The target is a YlxR family protein from Spiroplasma.

Target sequence: MKNYKKIPMRKCVVSHEILPKKELIRIIKNKDGKIFVDHSNKANGKGAYIQPKIALVNEAKKTKALEKALQTKISDEIYQAIISEIENYWD

Starting nanobody, numbered sequentially along the chain: QVQLQESGGGLVQAGGSLRLSCAASGRTFSNFAMGWFRQAPGKEREFVAAIGMGGSKTNYADSVKGRFTISRDNAKNTVYLQMNSLKPEDTAVYYCAAALGPWPSDDYDYWGQGTQVTVSS

The two are predicted to dock like this:
């Protein structure tokens, strides 16, 4: 009851589950229109969040969930970067 | 929230083996990196071993390399620490811990109550 600070929560664009931001991979579109995986969680721009699961990344590619969330085309290179993030830092 | 409960501690002769278990309840276990820590009386808590959320990435303290093996079973929401060739210096309370976020983890967000391991000479 002493602290009212809430844990930052975000929705996974594929599962629609609301999870702590810390559990999600952030994909950002910055002010220059560049799209990248924001490993630091500190980049400025519009973010979309996905759970670090390969199956959900594959589903996102099929459904264009990231394209819808960021309102832009997402290259295959970005999807591979998300998979690499998972393999290097989330497995 | 996540609750962690260790088990498998006890008294064992030097050179012997124990397997510790840590059962997780609450949120999905496969979303966490897991670690084991230990604390002997009068000493600071020290890192023992960690395992990534998928089970493929591991790290060990130098003092336990080759003797201890961390593993996990995500279907059973359980992490294990197989401790072989035990020494009196391994005597401690062993804690299971869970970390949010990417590997490698340097902060652990949830902790168990601990299980006592005592190695007699």
């Amino acid at each position: 009851m002493k602290n009212y600070k809430k844990i930052p929560m975000r929705k996974c664009v594929v599962s629609h589950e609301i999870l702590p931001k810390k559990e999600l991979i952030r994909i950002i579109k910055n002010k220059d229109g560049k799209i990248f995986v924001d490993h630091s969680n500190k980049a400025n721009g519009k973010g979309a969040y996905i759970q670090p699961k390969i199956a959900l990344v594959n589903e996102a590619k099929k459904t264009k969930a990231l394209e819808k969330a960021l309102q832009t085309k997402i290259s295959d290179e970005i999807y591979q970067a998300i998979i690499s993030e998972i393999e290097n830092y989330w497995d | 929230q996540v609750q962690l409960q260790e088990s498998g501690g006890g008294l064992v002769q030097a050179g012997g083996s124990l397997r510790l278990s840590c059962a997780a309840s609450g949120r999905t276990f496969s979303n966490f990196a897991m670690g084991w820590f230990r604390q002997a009386p009068g000493k600071e808590r020290e890192f023992v071993a960690a395992i990534g959320m998928g089970g493929s990435k591991t790290n060990y303290a130098d003092s336990v390399k080759g003797r201890f093996t961390i593993s996990r079973d995500n279907a059973k929401n359980t992490v294990y620490l197989q401790m072989n060739s035990l020494k009196p210096e391994d005597t401690a309370v062993y804690y299971c811990a869970a970390a949010l976020g990417p590997w490698p983890s340097d902060d652990y967000d949830y902790w168990g109550q601990g299980t006592q391991v005592t190695v007699s000479s």

All structures and effects on binding described here are computed predictions, not measurements.

## Candidate 1: R27L, M53F, W103L

With R27L in CDR1, M53F in CDR2 and W103L in CDR3, the nanobody is predicted to bind more weakly than its parent, the starting design, which is kept. In the parent, R27 forms a salt bridge with target E23, M53 rests against target W90, and W103 lies on target Y89 and hydrogen-bonds to it through the backbone. Leucine cannot reproduce the salt bridge, but the candidate has no reliable placement on the target, so the cause is unresolved.

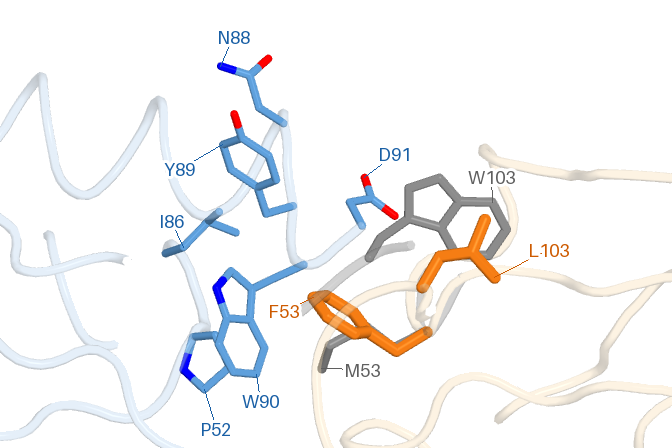
M53F and W103L overlaid on the parent's pose near target Y89, W90 and D91, with old side chains gray, new ones orange and target residues blue. These views use one predicted model apiece and draw its polar contacts as dashes; the description keeps to bonds found in a majority of the models.

## Candidate 2: N31K, L100R

The modelled interaction gets stronger with N31K in CDR1 and L100R in CDR3, and this candidate becomes the parent. N31 gives up a hydrogen bond to target K53, and the lysine forms a salt bridge with target E23 instead. R100 keeps the leucine's packing against target K22 and E23, extends it to P20, and also pairs with E23, while binder R27 loses its own bridge there. Long cationic side chains plausibly suit this patch because they offer both a surface for packing and a charge complementary to the glutamate.

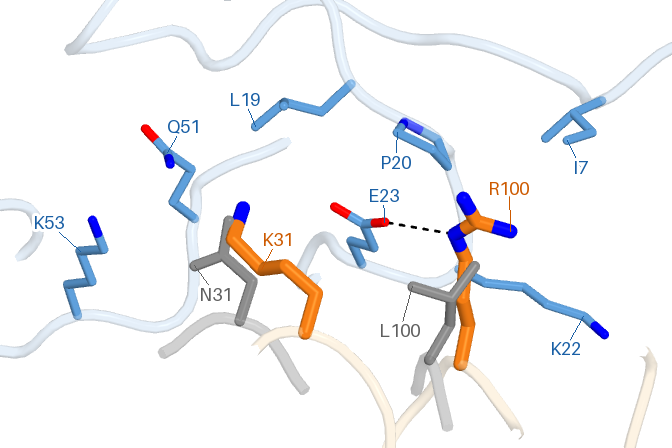
N31K and L100R beside target P20, K22, E23 and K53.

## Candidate 3: K31Q, G54T, D109L

Combining K31Q, G54T in CDR2 and D109L in CDR3 makes the predicted binding much weaker, and the parent stands. No dependable complex emerges. The mutations neutralize the binder's side of the K31 salt bridge to target E23 and the D109 bridge to target K22. They also put a branched side chain where G54 hydrogen-bonds to target D91 through its backbone. Any of these changes could contribute.

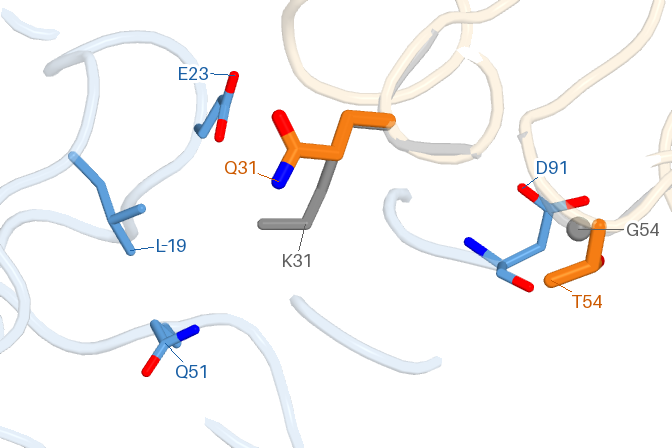
K31Q and G54T overlaid on the parent's pose near target E23 and D91.

## Candidate 4: S56D, P102F

The pair S56D in CDR2 and P102F in CDR3 is predicted to bind far more weakly and is discarded. In the parent, S56 hydrogen-bonds to target D91 through both backbone and side chain, and P102 sits against target H39, Y89 and W90. The candidate's position is uncertain, but an aspartate facing D91 would be expected to repel it, and a rigid phenyl ring may fit poorly where the proline sat.

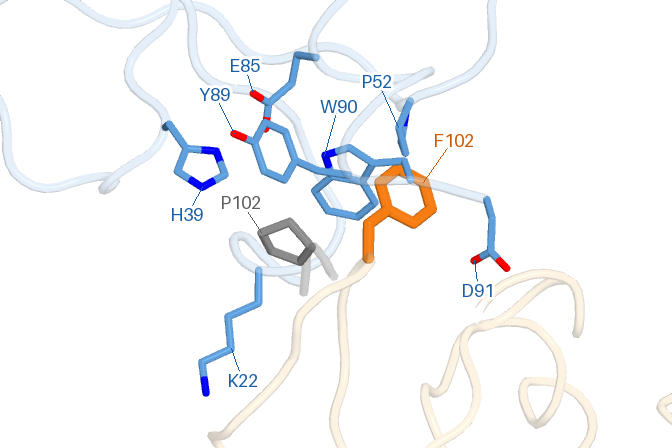
P102F overlaid on the parent's pose among target H39, Y89 and W90.

## Candidate 5: G52S, G54R

G52S and G54R, both in CDR2, strengthen the modelled interaction and are carried forward in a new parent. G52 only grazes target D91, whereas serine hydrogen-bonds to it. R54 retains the glycine's backbone bond, packs against D91 and adds a hydrogen bond to that residue's backbone. Binder S56 now packs there too, although K57 loses its contacts with D91. The gain probably comes from surrounding this acidic residue, the last in the target sequence, with more hydrogen-bond donors.

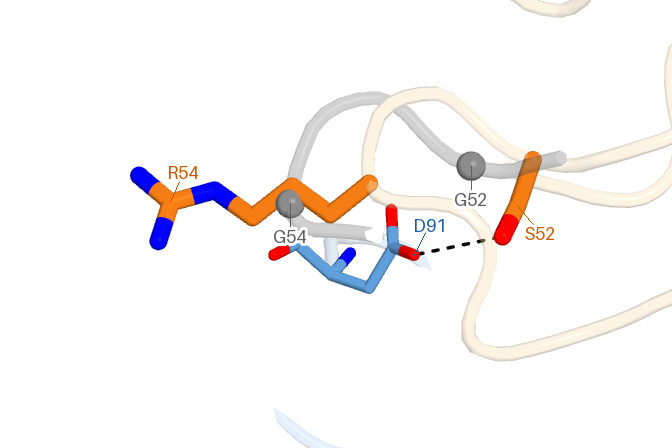
G52S and G54R around target D91.

## Candidate 6: R54L, R100Y, P102Y

Predicted binding becomes much weaker with R54L, R100Y and P102Y, so candidate 5 remains the parent. Leucine cannot make the side-chain hydrogen bond from R54 to target D91, and tyrosine cannot replace the R100 salt bridge to target E23. Position 102, beside target H39 and W90, again receives an aromatic ring. Without a trustworthy pose, the lost charges and the added bulk are both possible explanations.

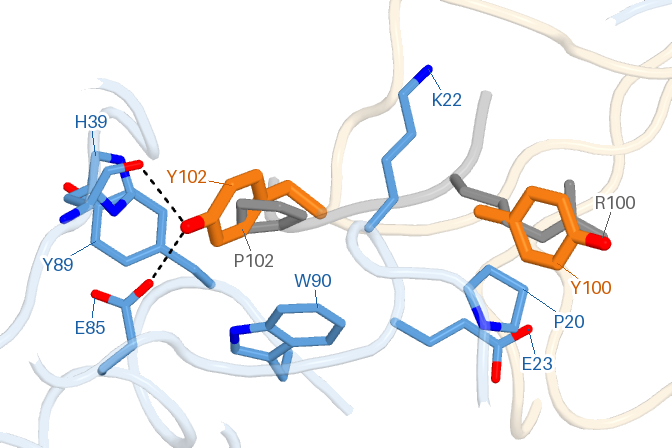
R100Y and P102Y with target K22, E23, H39 and W90.

## Candidate 7: P102R, W103L, S105T

Carrying the CDR3 mutations P102R, W103L and S105T, this candidate is predicted to bind more tightly and takes over as parent. Where proline only packs against target H39 and W90, arginine also lies along Y89, hydrogen-bonds to H39 and forms a salt bridge with E85 in the target helix. L103 preserves the backbone bond to target Y89 and packs against it, while neither serine nor threonine at 105 makes a lasting contact.

Elsewhere, binder K57 gains a hydrogen bond to the backbone of target W90, and binder D107 loses a salt bridge to target K22. The new contacts suggest R102 as the main contributor, though it is not tested alone. W103L, also present in candidate 1, is evidently tolerated in this setting.

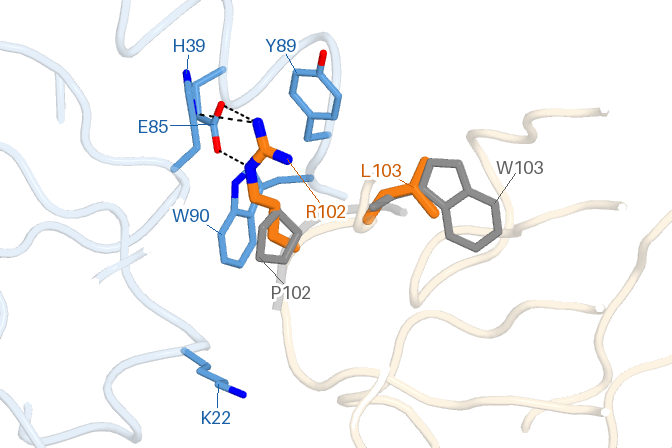
P102R and W103L against target H39, E85, Y89 and W90.

## Candidate 8: R102K, L103M

R102K with L103M weakens the modelled interaction, and candidate 7 is retained. Lysine keeps the salt bridge to target E85 and the packing on Y89 and W90, but it no longer packs against H39 or E85, and its hydrogen bond goes to the H39 backbone. M103 holds the backbone bond to Y89 without the leucine's packing. Since charge is conserved, the loss may reflect a looser fit at either position.

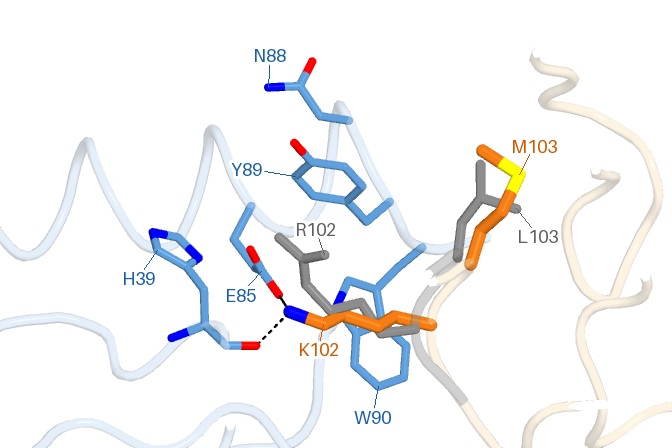
R102K and L103M near target H39, E85, Y89 and W90.

## Candidate 9: S52Y, K57F

Introducing S52Y and K57F into CDR2 gives a nanobody that is predicted to bind far more weakly and is not pursued. In the parent, S52 hydrogen-bonds to target D91, while K57 touches target N88 and bonds to the W90 backbone. The candidate does not settle into a credible pose. Tyrosine may be too large for the serine's place, and phenylalanine has no side-chain donor to replace that of lysine.

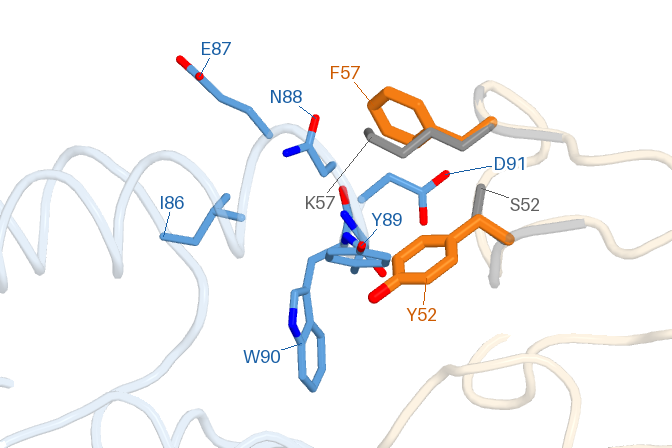
S52Y and K57F overlaid on the parent's pose near target N88, W90 and D91.

## Candidate 10: R102E, L103M

The modelled interaction is much weaker with R102E and L103M, leaving the parent unchanged. This candidate differs from candidate 8 only at position 102, which makes the comparison informative. With lysine there, the complex keeps a defined pose and the loss is smaller; with glutamate, no reliable pose is found. The likely reason is that a salt bridge to target E85 gives way to repulsion between like charges.

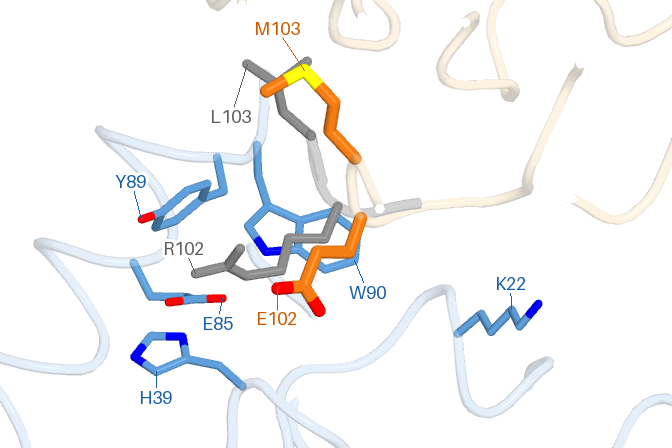
R102E and L103M with target H39, E85 and Y89.

## Candidate 11: G55P, S56T, L103N

Together, G55P and S56T in CDR2 and L103N make predicted binding far weaker, and none is kept. Proline lacks an amide hydrogen, and the backbone bond from position 55 to target D91 disappears. T56 reproduces the serine's contacts with D91, while N103 keeps the backbone bond to target Y89 but stops packing against it. Binder K31, R100 and R102 also lose some packing. The missing CDR2 donor and this wider loosening are more likely causes than the threonine.

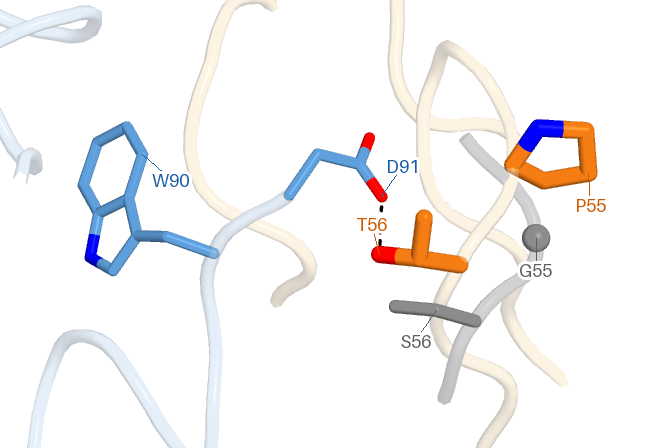
G55P and S56T beside target W90 and D91.

## Candidate 12: G55Y, S56I, G101I

A candidate bearing G55Y, S56I and, in CDR3, G101I is predicted to bind much more weakly, so the parent stays. Its placement is unresolved. Isoleucine removes the hydroxyl that S56 offers target D91. In the parent, G55 also bonds to D91, and G101 just brushes target K22 and W90; large side chains at these glycines could crowd the interface or disfavor the loop conformations.

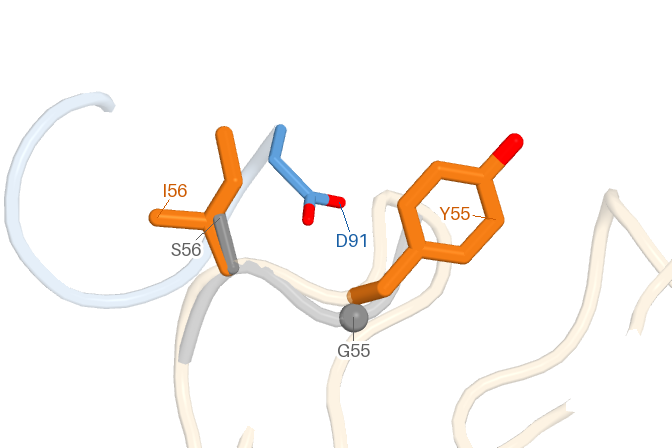
G55Y and S56I overlaid on the parent's pose at target D91.

## Candidate 13: G55F, R102M, D107E

G55F, R102M and the CDR3 mutation D107E greatly weaken the modelled interaction and are dropped. No convincing complex is obtained. Methionine is long and flexible like arginine but cannot form the salt bridge to target E85, and phenylalanine adds bulk to the turn around target D91. D107 has only marginal contact with target K42 in the parent, so its conservative replacement is the least obvious cause.

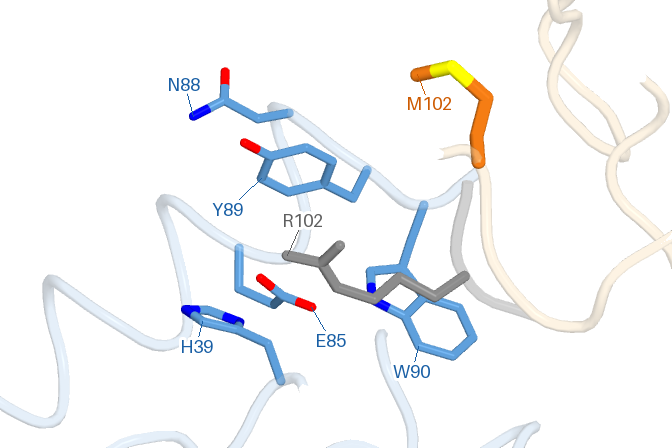
R102M overlaid on the parent's pose near target H39, E85, Y89 and W90.

## Candidate 14: R102K, L103Y

With R102K and L103Y, the nanobody is predicted to bind more weakly, and the parent is again retained. Lysine bridges to target E85 and packs against H39, Y89 and W90, but lacks the arginine's packing on E85. Y103 maintains only the backbone bond to target Y89, against which binder P104 now rests, and binder K57 loses its bond to target W90. As in candidate 8, lysine seems a partial substitute for arginine, although both candidates also give up L103.

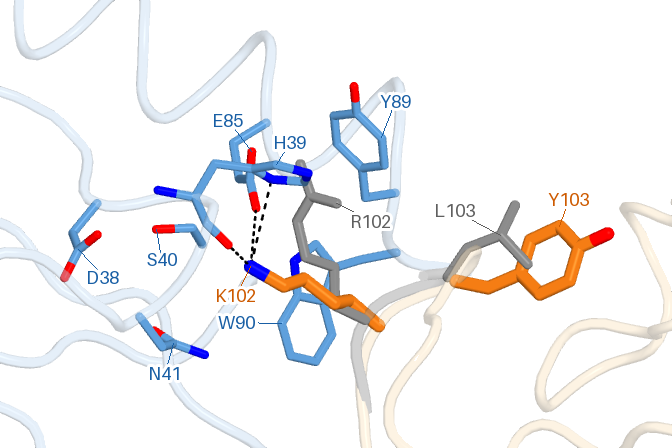
R102K and L103Y among target H39, E85, Y89 and W90.

## Candidate 15: S56N, D109L

Predicted binding is far weaker after S56N and D109L, which are both rejected. Asparagine can donate hydrogen bonds, but may not match the geometry of the serine hydroxyl at target D91. Leucine cannot pair with target K22 as D109 does. D109L also appears in candidate 3, and neither candidate has a dependable pose, which suggests a role for this salt bridge without isolating it.

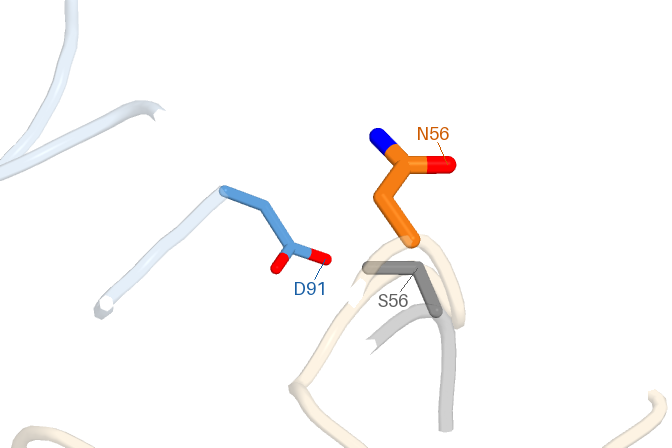
S56N next to target D91.

## Candidate 16: R54G, R102P

Restoring the starting residues through R54G and R102P makes the modelled interaction much weaker, so both arginines stay. G54 keeps only its backbone bond to target D91. P102 packs against target Y89 and W90 but has no contact with H39 or E85. Neighboring binder residues are affected too: M53 loses its backbone bond to D91, and L103 its backbone bond to Y89. The result supports the value of the arginines as a pair.

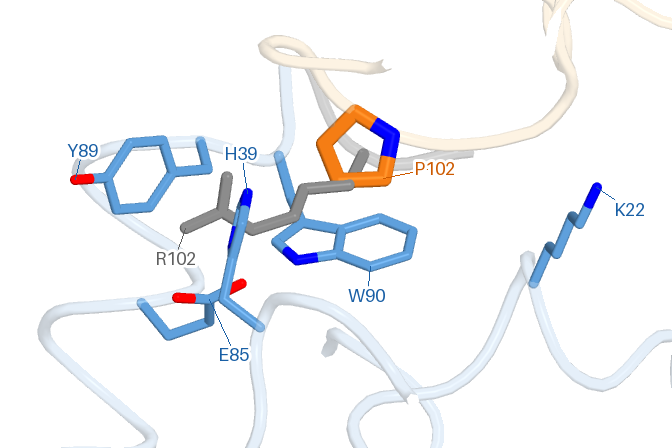
R54G and R102P, shown at position 102 with target H39, E85, Y89 and W90.

## Candidate 17: K31N, R100Y, R102Y

The combination of K31N, R100Y and R102Y is predicted to bind far more weakly and does not replace the parent. It removes positive charge from K31 and R100, which face target E23, and from R102, which faces target E85. The pose is uncertain, but neutral side chains presumably cannot make up for the lost attraction to these glutamates.

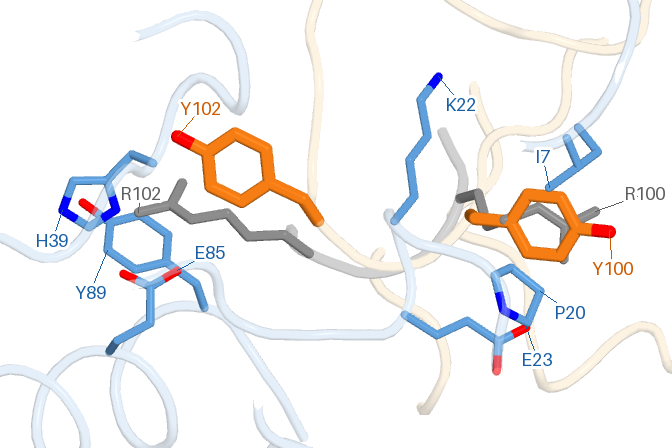
R100Y and R102Y near target E23, H39, E85 and Y89.

## What the predictions favor

The best design is candidate 7, which carries N31K, G52S, G54R, L100R, P102R, W103L and S105T. It is predicted to bind far more tightly than the starting nanobody, although its modelled interface is only moderately certain.

Final sequence: QVQLQESGGGLVQAGGSLRLSCAASGRTFSKFAMGWFRQAPGKEREFVAAISMRGSKTNYADSVKGRFTISRDNAKNTVYLQMNSLKPEDTAVYYCAAARGRLPTDDYDYWGQGTQVTVSS

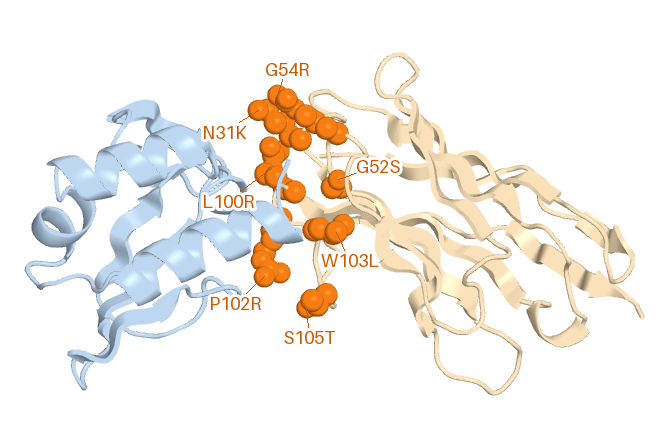
The final complex, with the target pale blue, the binder pale orange and side chains that differ from the start as orange spheres.

At target D91, the predictions favor a CDR2 rich in hydrogen-bond donors: serine at 52, arginine at 54, a small hydroxyl side chain at 56 and free backbone amides through the turn, with glycine at 55. Binder K57 extends this contact to target N88 and W90.

At target H39, E85, Y89 and W90, they favor a long cationic side chain at binder position 102, preferably arginine, which combines packing with a salt bridge. Position 103 contributes a backbone bond to Y89, with leucine adding packing. Target K22 and E23 call for complementary charges, supplied by binder D109 and R100 respectively, with K31 also resting against E23.

The changes to avoid are acidic residues facing target E85 or D91, proline or bulky rings at binder positions 52 and 55, and neutral replacements for the charged contacts, particularly aromatic ones at 100 and 102. Because the mutations are tested in groups, these preferences are better supported as a pattern than at any single position.